# A helical minibinder against the Mu-like prophage FluMu protein

The target was a Mu-like prophage FluMu protein from Rhizobiaceae, or possibly one domain of it: MSTKTVKLSAPIEVNGQQVSELTFREAEVGDLMISGRFKDEMSQTIAVLASIADVPLPAFQKIKARDLKVIMAEVGDLMGNEAAAKTGD

The starting design was an 88-residue minibinder: DVIEELVDILDEIQEALWAGEREKTIELAKEFAKIFNKAYKKYVNGDSPEAKQATKDLRILLKIAKYYLKDLIEADPELKGLFYIANN

A model of the two together, with the target as the first chain:
Amino acid sequence: MSTKTVKLSAPIEVNGQQVSELTFREAEVGDLMISGRFKDEMSQTIAVLASIADVPLPAFQKIKARDLKVIMAEVGDLMGNEAAAKTGD
Amino acid sequence: DVIEELVDILDEIQEALWAGEREKTIELAKEFAKIFNKAYKKYVNGDSPEAKQATKDLRILLKIAKYYLKDLIEADPELKGLFYIANN
């Protein structure tokens, strides 16, 4: 049961709470199915990241690029290595 | 540090997009692309640990930039050309 925690350089608001740290779990089939709502690889990736952090997508999209860079660098393993992107042409 | 400079530009792009400042977004995107292309050419074939890490970081930053800028890249011929060098 692997998780990774990433500290945010700027907090985001989630459900009325300021959040400065996100914890990402391993993606499950339900998380990966979210990617089917998007056609491009990055939109699929962002949607899955929000799901495994248990953060609503609109709130996740407020994350600064500097934090998103760290998240993508450290959390990619937990998303199952582009499994969602294989059919996303 | 070029990685930090590119990250700063991406944060400015995000803010400009949220503010609806299309002209500013285009200018920032062109600045990003020019700095990115120079840095990528410098590091992409390097064997040092620093070059390999910089290349990895640059590839992530390019993905984020394309995510933010997809529609603008498709609509602006100069910007489209600037972003295509990473396709190879």

The site on the target combined a basic stretch (K64, R66, K69) with a nonpolar surface (M42, I46, A65, L68, M72, A73), bordered by acidic D40 and E41. Binder helix 1 faced target R66 and the backbone from Q61 to A65, while binder helix 3 lay across target K69 and the nonpolar surface.

All structures here were computed, and every effect on binding was a model's judgment of the interface rather than a measurement.

## The rim of the interface

With W18R+A19E+L69G+N88Q in place, the binder was predicted to hold the target about as before. On helix 1, W18 had only grazed target Q61 and K62, and arginine still brushed K62. The other swapped positions had no lasting contact in either form, so there was probably little to lose. The starting design remained the running best.

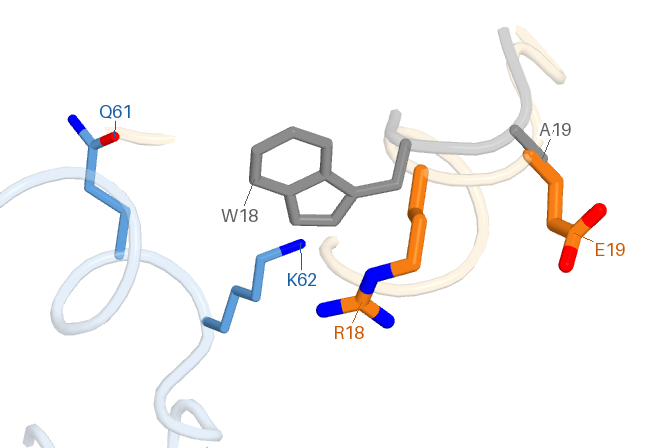
Binder swaps W18R and A19E with target Q61 and K62, showing old side chains in gray, new ones in orange and target residues in blue. These views use one predicted model apiece and draw its polar contacts as dashes; the text follows the consensus of the predictions, so the two can differ.

After D1S+L10A+Y67W+N87S, the binder was expected to bind tighter. On helix 3, Y67 had rested against target M42, S43 and I46. Tryptophan stayed against M42 and I46 and formed a hydrogen bond to S43, a plausible fit for a broad ring carrying an NH donor. Meanwhile, L10A left only a faint contact with target A65, and binder K63 eased off target M72. Positions 1 and 87 did not engage the target. No swap could be credited alone, and all four were carried forward in the new running best.

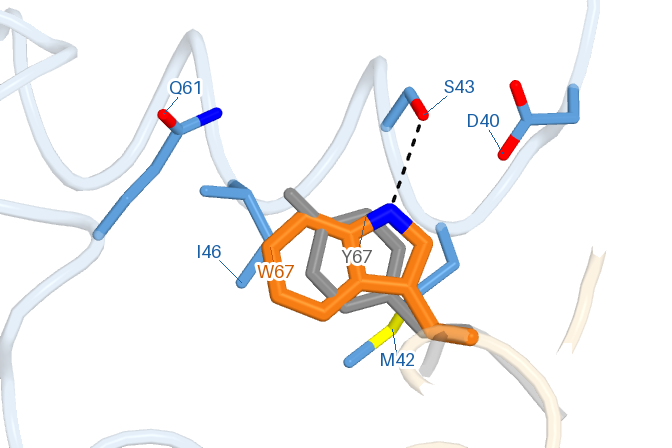
Binder swap Y67W among target D40, M42, S43, I46 and Q61.

## The helix 1 aspartates and the helix 3 face

Predicted affinity following D8Y+D11F+D57E turned out far lower. Binder D8 and D11 had formed salt bridges with target R66, and D11 had also accepted hydrogen bonds from the backbone of A65 and R66. Binder D57 had paired with target K69. The candidate could not be placed reliably, so its contacts were unknown, but aromatic rings would be poor substitutes for carboxylates that matched both a positive charge and backbone NH groups.

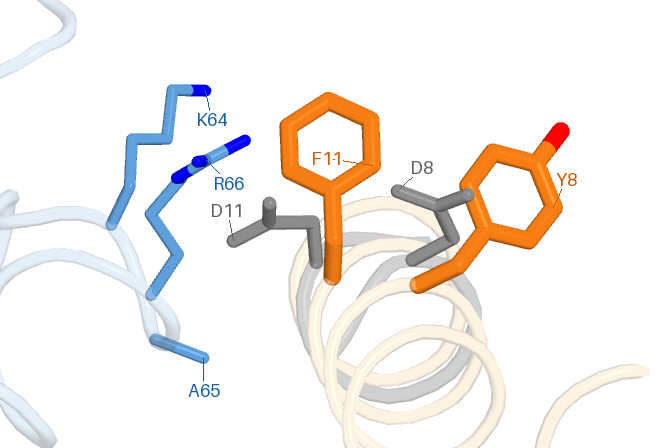
Binder swaps D11F and D8Y beside target K64, A65 and R66.

The I3V+D8Y+I60M+Y68W candidate, built from the running best, was modelled as much the weaker binder. Tyrosine at position 8 gave up the salt bridge to target R66. Methionine at 60 still met target K69 and M72 but no longer A73. Position 3 still skimmed target K69, and position 68 stayed against target A65. The lost charge pair and poorer nonpolar fit were therefore the likeliest causes.

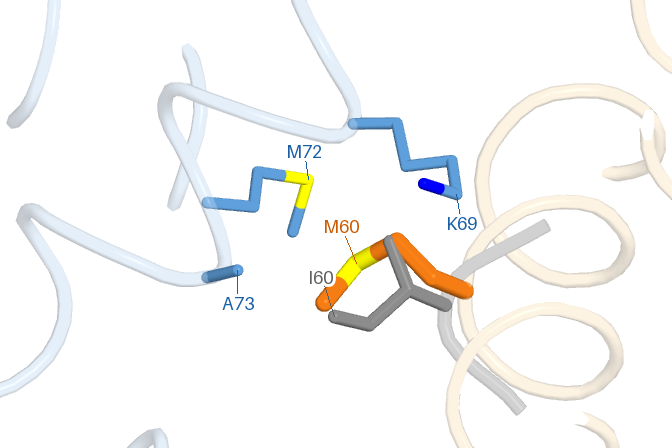
Binder swap I60M with target K69, M72 and A73.

Once D11K+I60N+K63H+W67Y was introduced, the binder was predicted to bind far more loosely. No dependable pose emerged. Lysine put a positive charge where D11 had paired with target R66, and asparagine put a polar amide where I60 had covered target K69, M72 and A73. Either seemed more disruptive than altering binder K63, which hardly reached the target, or restoring the original tyrosine at 67.

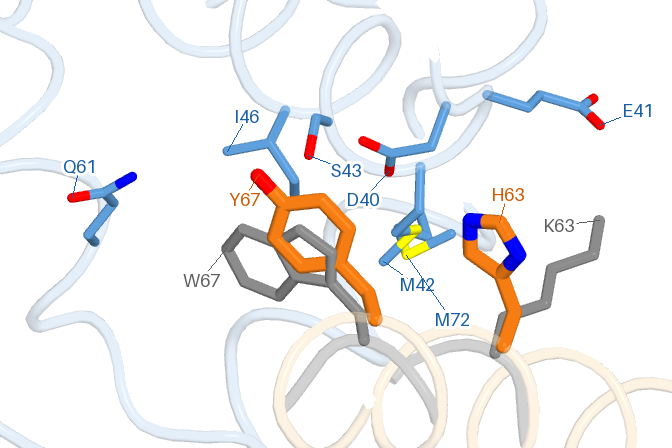
Binder swaps W67Y and K63H, laid onto the earlier design's pose, near target E41, M42, S43, I46 and M72.

After D11L+Y68E+K70R, the binder was expected to bind much more loosely. Leucine at 11 kept contact with target K64 but lost the R66 salt bridge and the backbone hydrogen bonds. Since leucine resembles aspartate in shape, this suggested that the position needed the carboxylate itself. There were other losses, though: E68 only brushed target A65, and R70 dropped the salt bridge K70 had made with target D40. Binder Q14 and E15 also lost their respective links to target Q61 and K64.

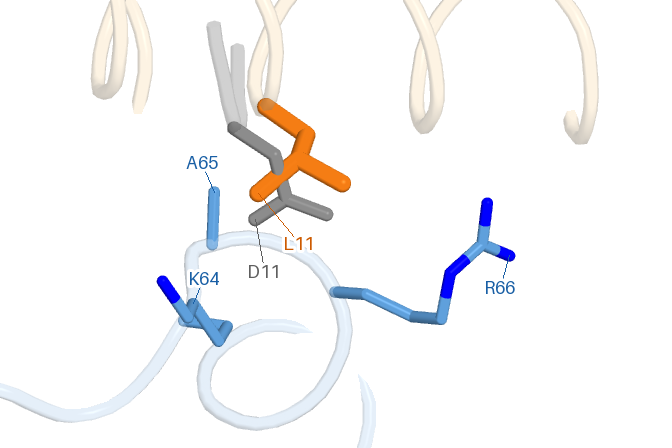
Binder swap D11L next to target K64, A65 and R66.

Computed affinity following A10R+E15I+K63Y+W67F came out far lower. With no trustworthy pose, only the old contacts offered clues. E15I removed the acid paired with target K64, and A10R added a long, positive side chain near that same basic stretch. On helix 3, phenylalanine offered target M42 and I46 a smaller ring, while K63Y added bulk nearby. The less favorable charge on helix 1 was one plausible cause.

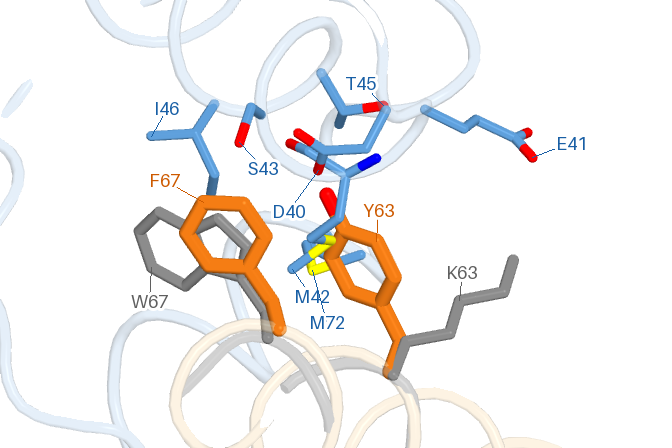
Binder swaps W67F and K63Y, laid onto the earlier design's pose, with target D40, M42, S43, I46 and M72.

## Binder Q14 and the target loop

The E4Q+Q14E+I60L+K70D candidate was made from the running best and was predicted to be the weaker binder by far. Its placement was uncertain. Binder Q14 had hydrogen-bonded to the backbone of target Q61 and I63, and glutamate lacks the amide NH2 that can donate to backbone carbonyls. E4Q also neutralized a partner of target R66, K70D set an acid opposite target D40, and I60L reshaped a packing side chain. Any of these could have contributed.

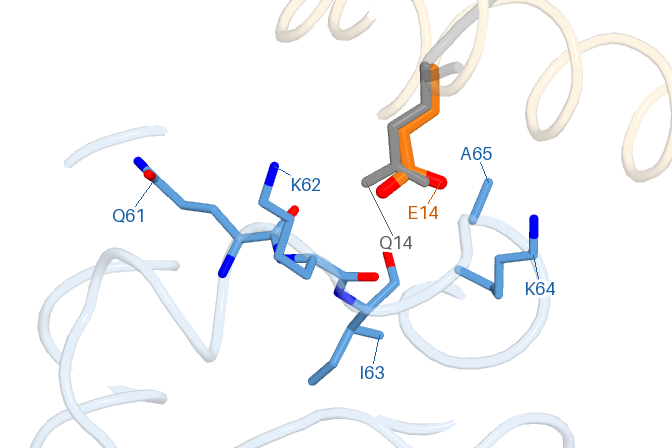
Binder swap Q14E along target Q61 through A65.

With Q14D+I60V+L61F+K70R in place, the modelled binder held the target far more loosely. The shorter D14 bonded to the backbone of target A65 instead of Q61 and I63, while binder D11 lost its own bond to A65 and E15 lost its bridge to target K64. V60 retained just a light touch on target M72, and R70 again missed target D40. Added contacts, including F61 with target A65 and binder Y68 with target I63 and K64, evidently did not compensate.

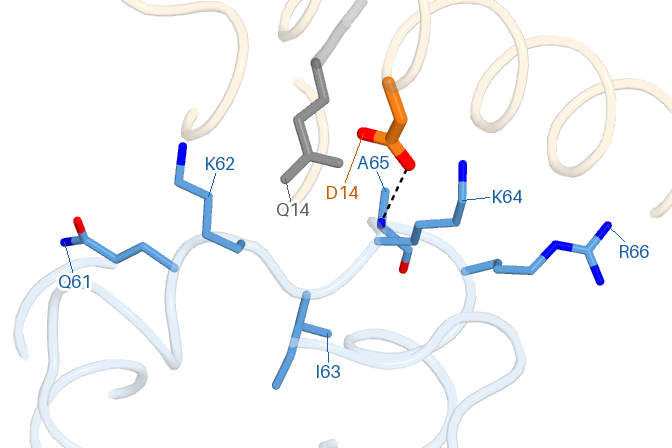
Binder swap Q14D along target Q61 through R66.

Predicted affinity following A10M+Q14E+K70R turned out much lower. Locally the changes looked attractive: M10 settled against target A65, and E14 gained a salt bridge to target K64 and a hydrogen bond to the A65 backbone. However, the glutamine's bonds to target Q61 and I63 disappeared, binder D11 again lost its bond to A65, and R70 left target D40 unpaired. Together with Q14D, this suggested that an acid at 14 competed with D11 for the same piece of backbone.

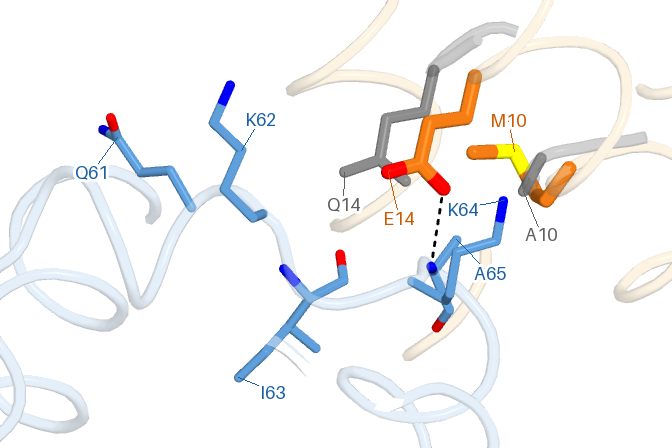
Binder swaps Q14E and A10M facing target Q61 through A65.

## Helix 1 opposite target R66

Built from the running best, E4I+D11Y+D57A+W67K was computed to be a far weaker binder. It removed the acids E4 and D11 from target R66 and D57 from target K69, and put a charge in place of the ring covering target M42 and I46. The model found no convincing arrangement, plausibly because both binding helices had lost their chemical match to the site.

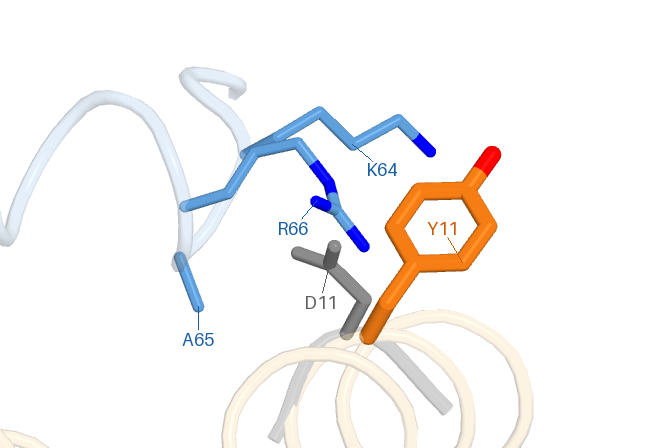
Binder swap D11Y, laid onto the earlier design's pose, by target K64, A65 and R66.

Once V7A+D8S+D11S+E15L was made, the binder was predicted to bind much more loosely. Binder V7 had leaned on target R66, D8 and D11 had paired with its charge, and E15 had paired with target K64. Serine can hydrogen-bond but cannot form a salt bridge. The pose was again unreliable, suggesting that an unchanged helix 3 could not make up for this much loss on helix 1.

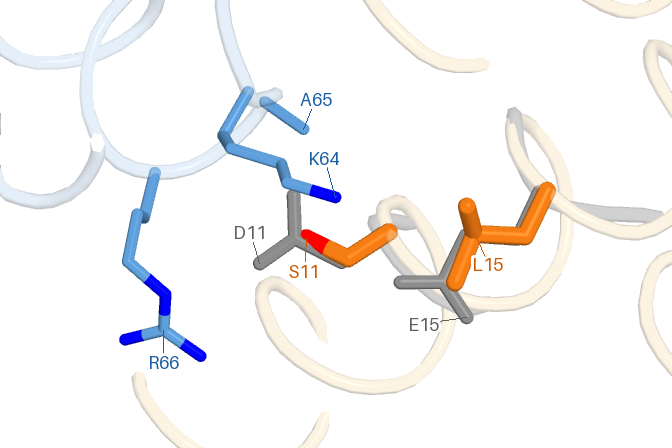
Binder swaps D11S and E15L, laid onto the earlier design's pose, opposite target K64, A65 and R66.

## Outlying positions and helix 3 near target D40

After E21Q+F36H+Y84D, the binder was expected to bind about as before. These positions sat in a loop, helix 2 and helix 4, respectively, and none held a contact with the target before or after. Binder Y68 picked up a hydrogen bond to the backbone of target A65 without evident benefit, and the swaps were not kept.

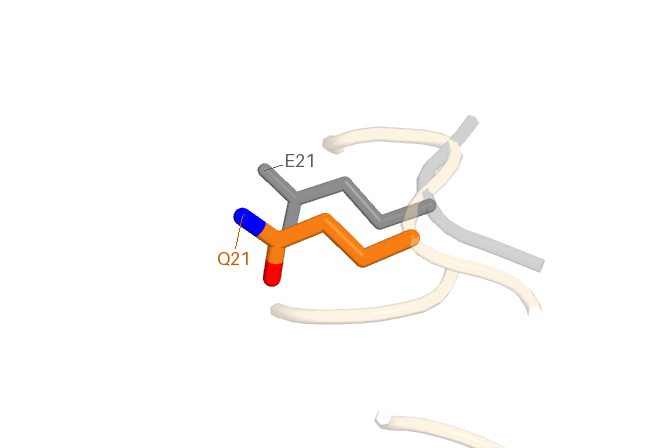
Binder swap E21Q, with no target residue near enough to draw.

Predicted affinity following L17Y+A29G+W67Y turned out higher. Position 17 on helix 1 and position 29 on helix 2 had no steady hold on the target. Y67 still covered target M42 and I46, without tryptophan's hydrogen bond to S43. Elsewhere, binder D11 came to rest against target R66, and Q14 met target K64 and traded its backbone bond at Q61 for one at A65. Binder Y68 left target A65, and K70 lost its bridge to target D40. The swaps may have reseated helix 1 indirectly, but the contacts did not show which was responsible. This candidate became the running best.

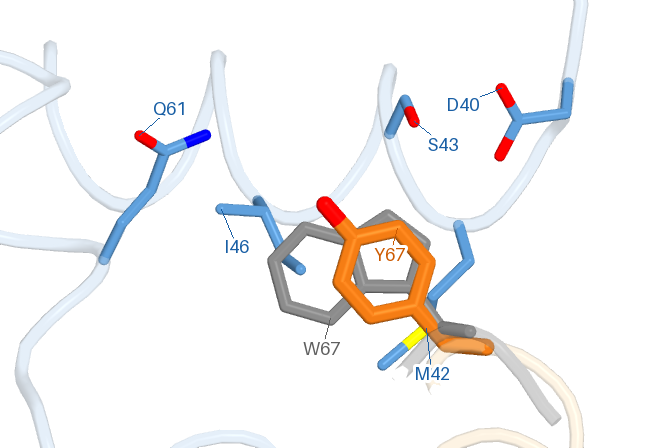
Binder swap W67Y among target D40, M42, S43, I46 and Q61.

The A10S+D57E+Y67D candidate came from that new running best and was modelled as much the weaker binder. S10 brushed target A65 as alanine had, and E57 preserved the packing and salt bridge with target K69, which binder V7 now also touched. That left Y67D as the main suspect: aspartate still reached target M42, but lost I46 and brought a negative charge close to target D40.

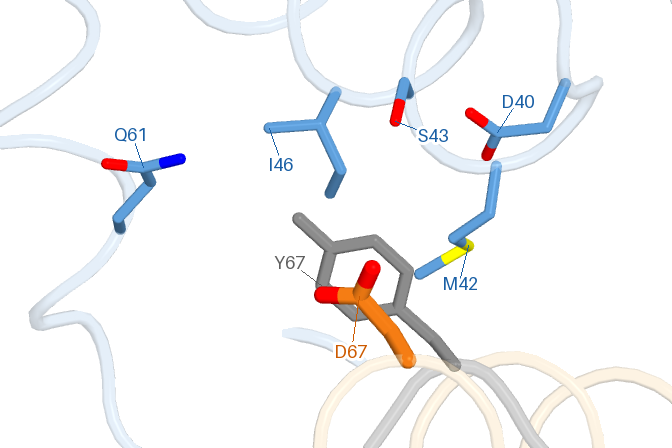
Binder swap Y67D near target D40, M42, S43, I46 and Q61.

With K56L+K63Q+K70E in place, the binder was predicted to bind more loosely. Position 56 made no lasting contact either way, and Q63 skimmed target M42 and M72 much as lysine had, though no longer E41. K70 had no steady partner in the running best, so the likelier cost was new repulsion between E70 and target D40. These swaps were dropped.

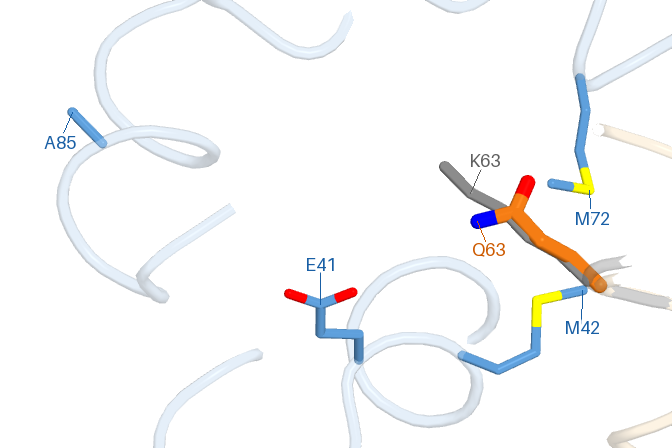
Binder swap K63Q with target E41, M42, M72 and A85.

## The whole interface

The best design overall was the L17Y+A29G+W67Y candidate: SVIEELVDIADEIQEAYWAGEREKTIELGKEFAKIFNKAYKKYVNGDSPEAKQATKDLRILLKIAKYYLKDLIEADPELKGLFYIASN

It differed from the start by D1S+L10A+L17Y+A29G+N87S, with position 67 back at tyrosine. Its interface was modelled with confidence, and its predicted binding was far better than the starting design's. None of the changed side chains made a firm target contact, so their direct contacts did not explain the gain.

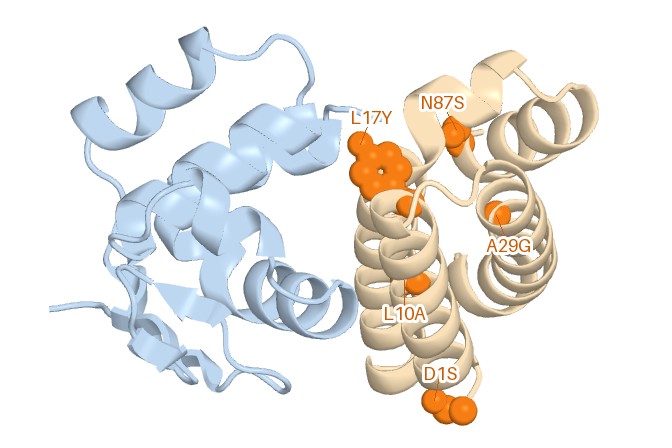
The final complex, with the target in pale blue, the binder in pale orange and side chains that differ from the start as orange spheres.

Because swaps always came in groups, the preferences at single positions remained inferences. On helix 1, the predictions favored acids facing the target's basic stretch: D8 and D11 for target R66, and E15 for target K64, with nonpolar V7 alongside R66. D11 also bonded to the target backbone, as did Q14, where a neutral amide fared better than an acid.

On helix 3, they favored an acid at 57 for target K69, nonpolar I60, L61 and I64 over the target surface formed by L68, K69, M72 and A73, and tyrosine or tryptophan at 67 over target M42 and I46. They disfavored stripping the helix 1 acids, replacing isoleucine at 60, putting a charge at 67, or placing an acid at 70 beside target D40.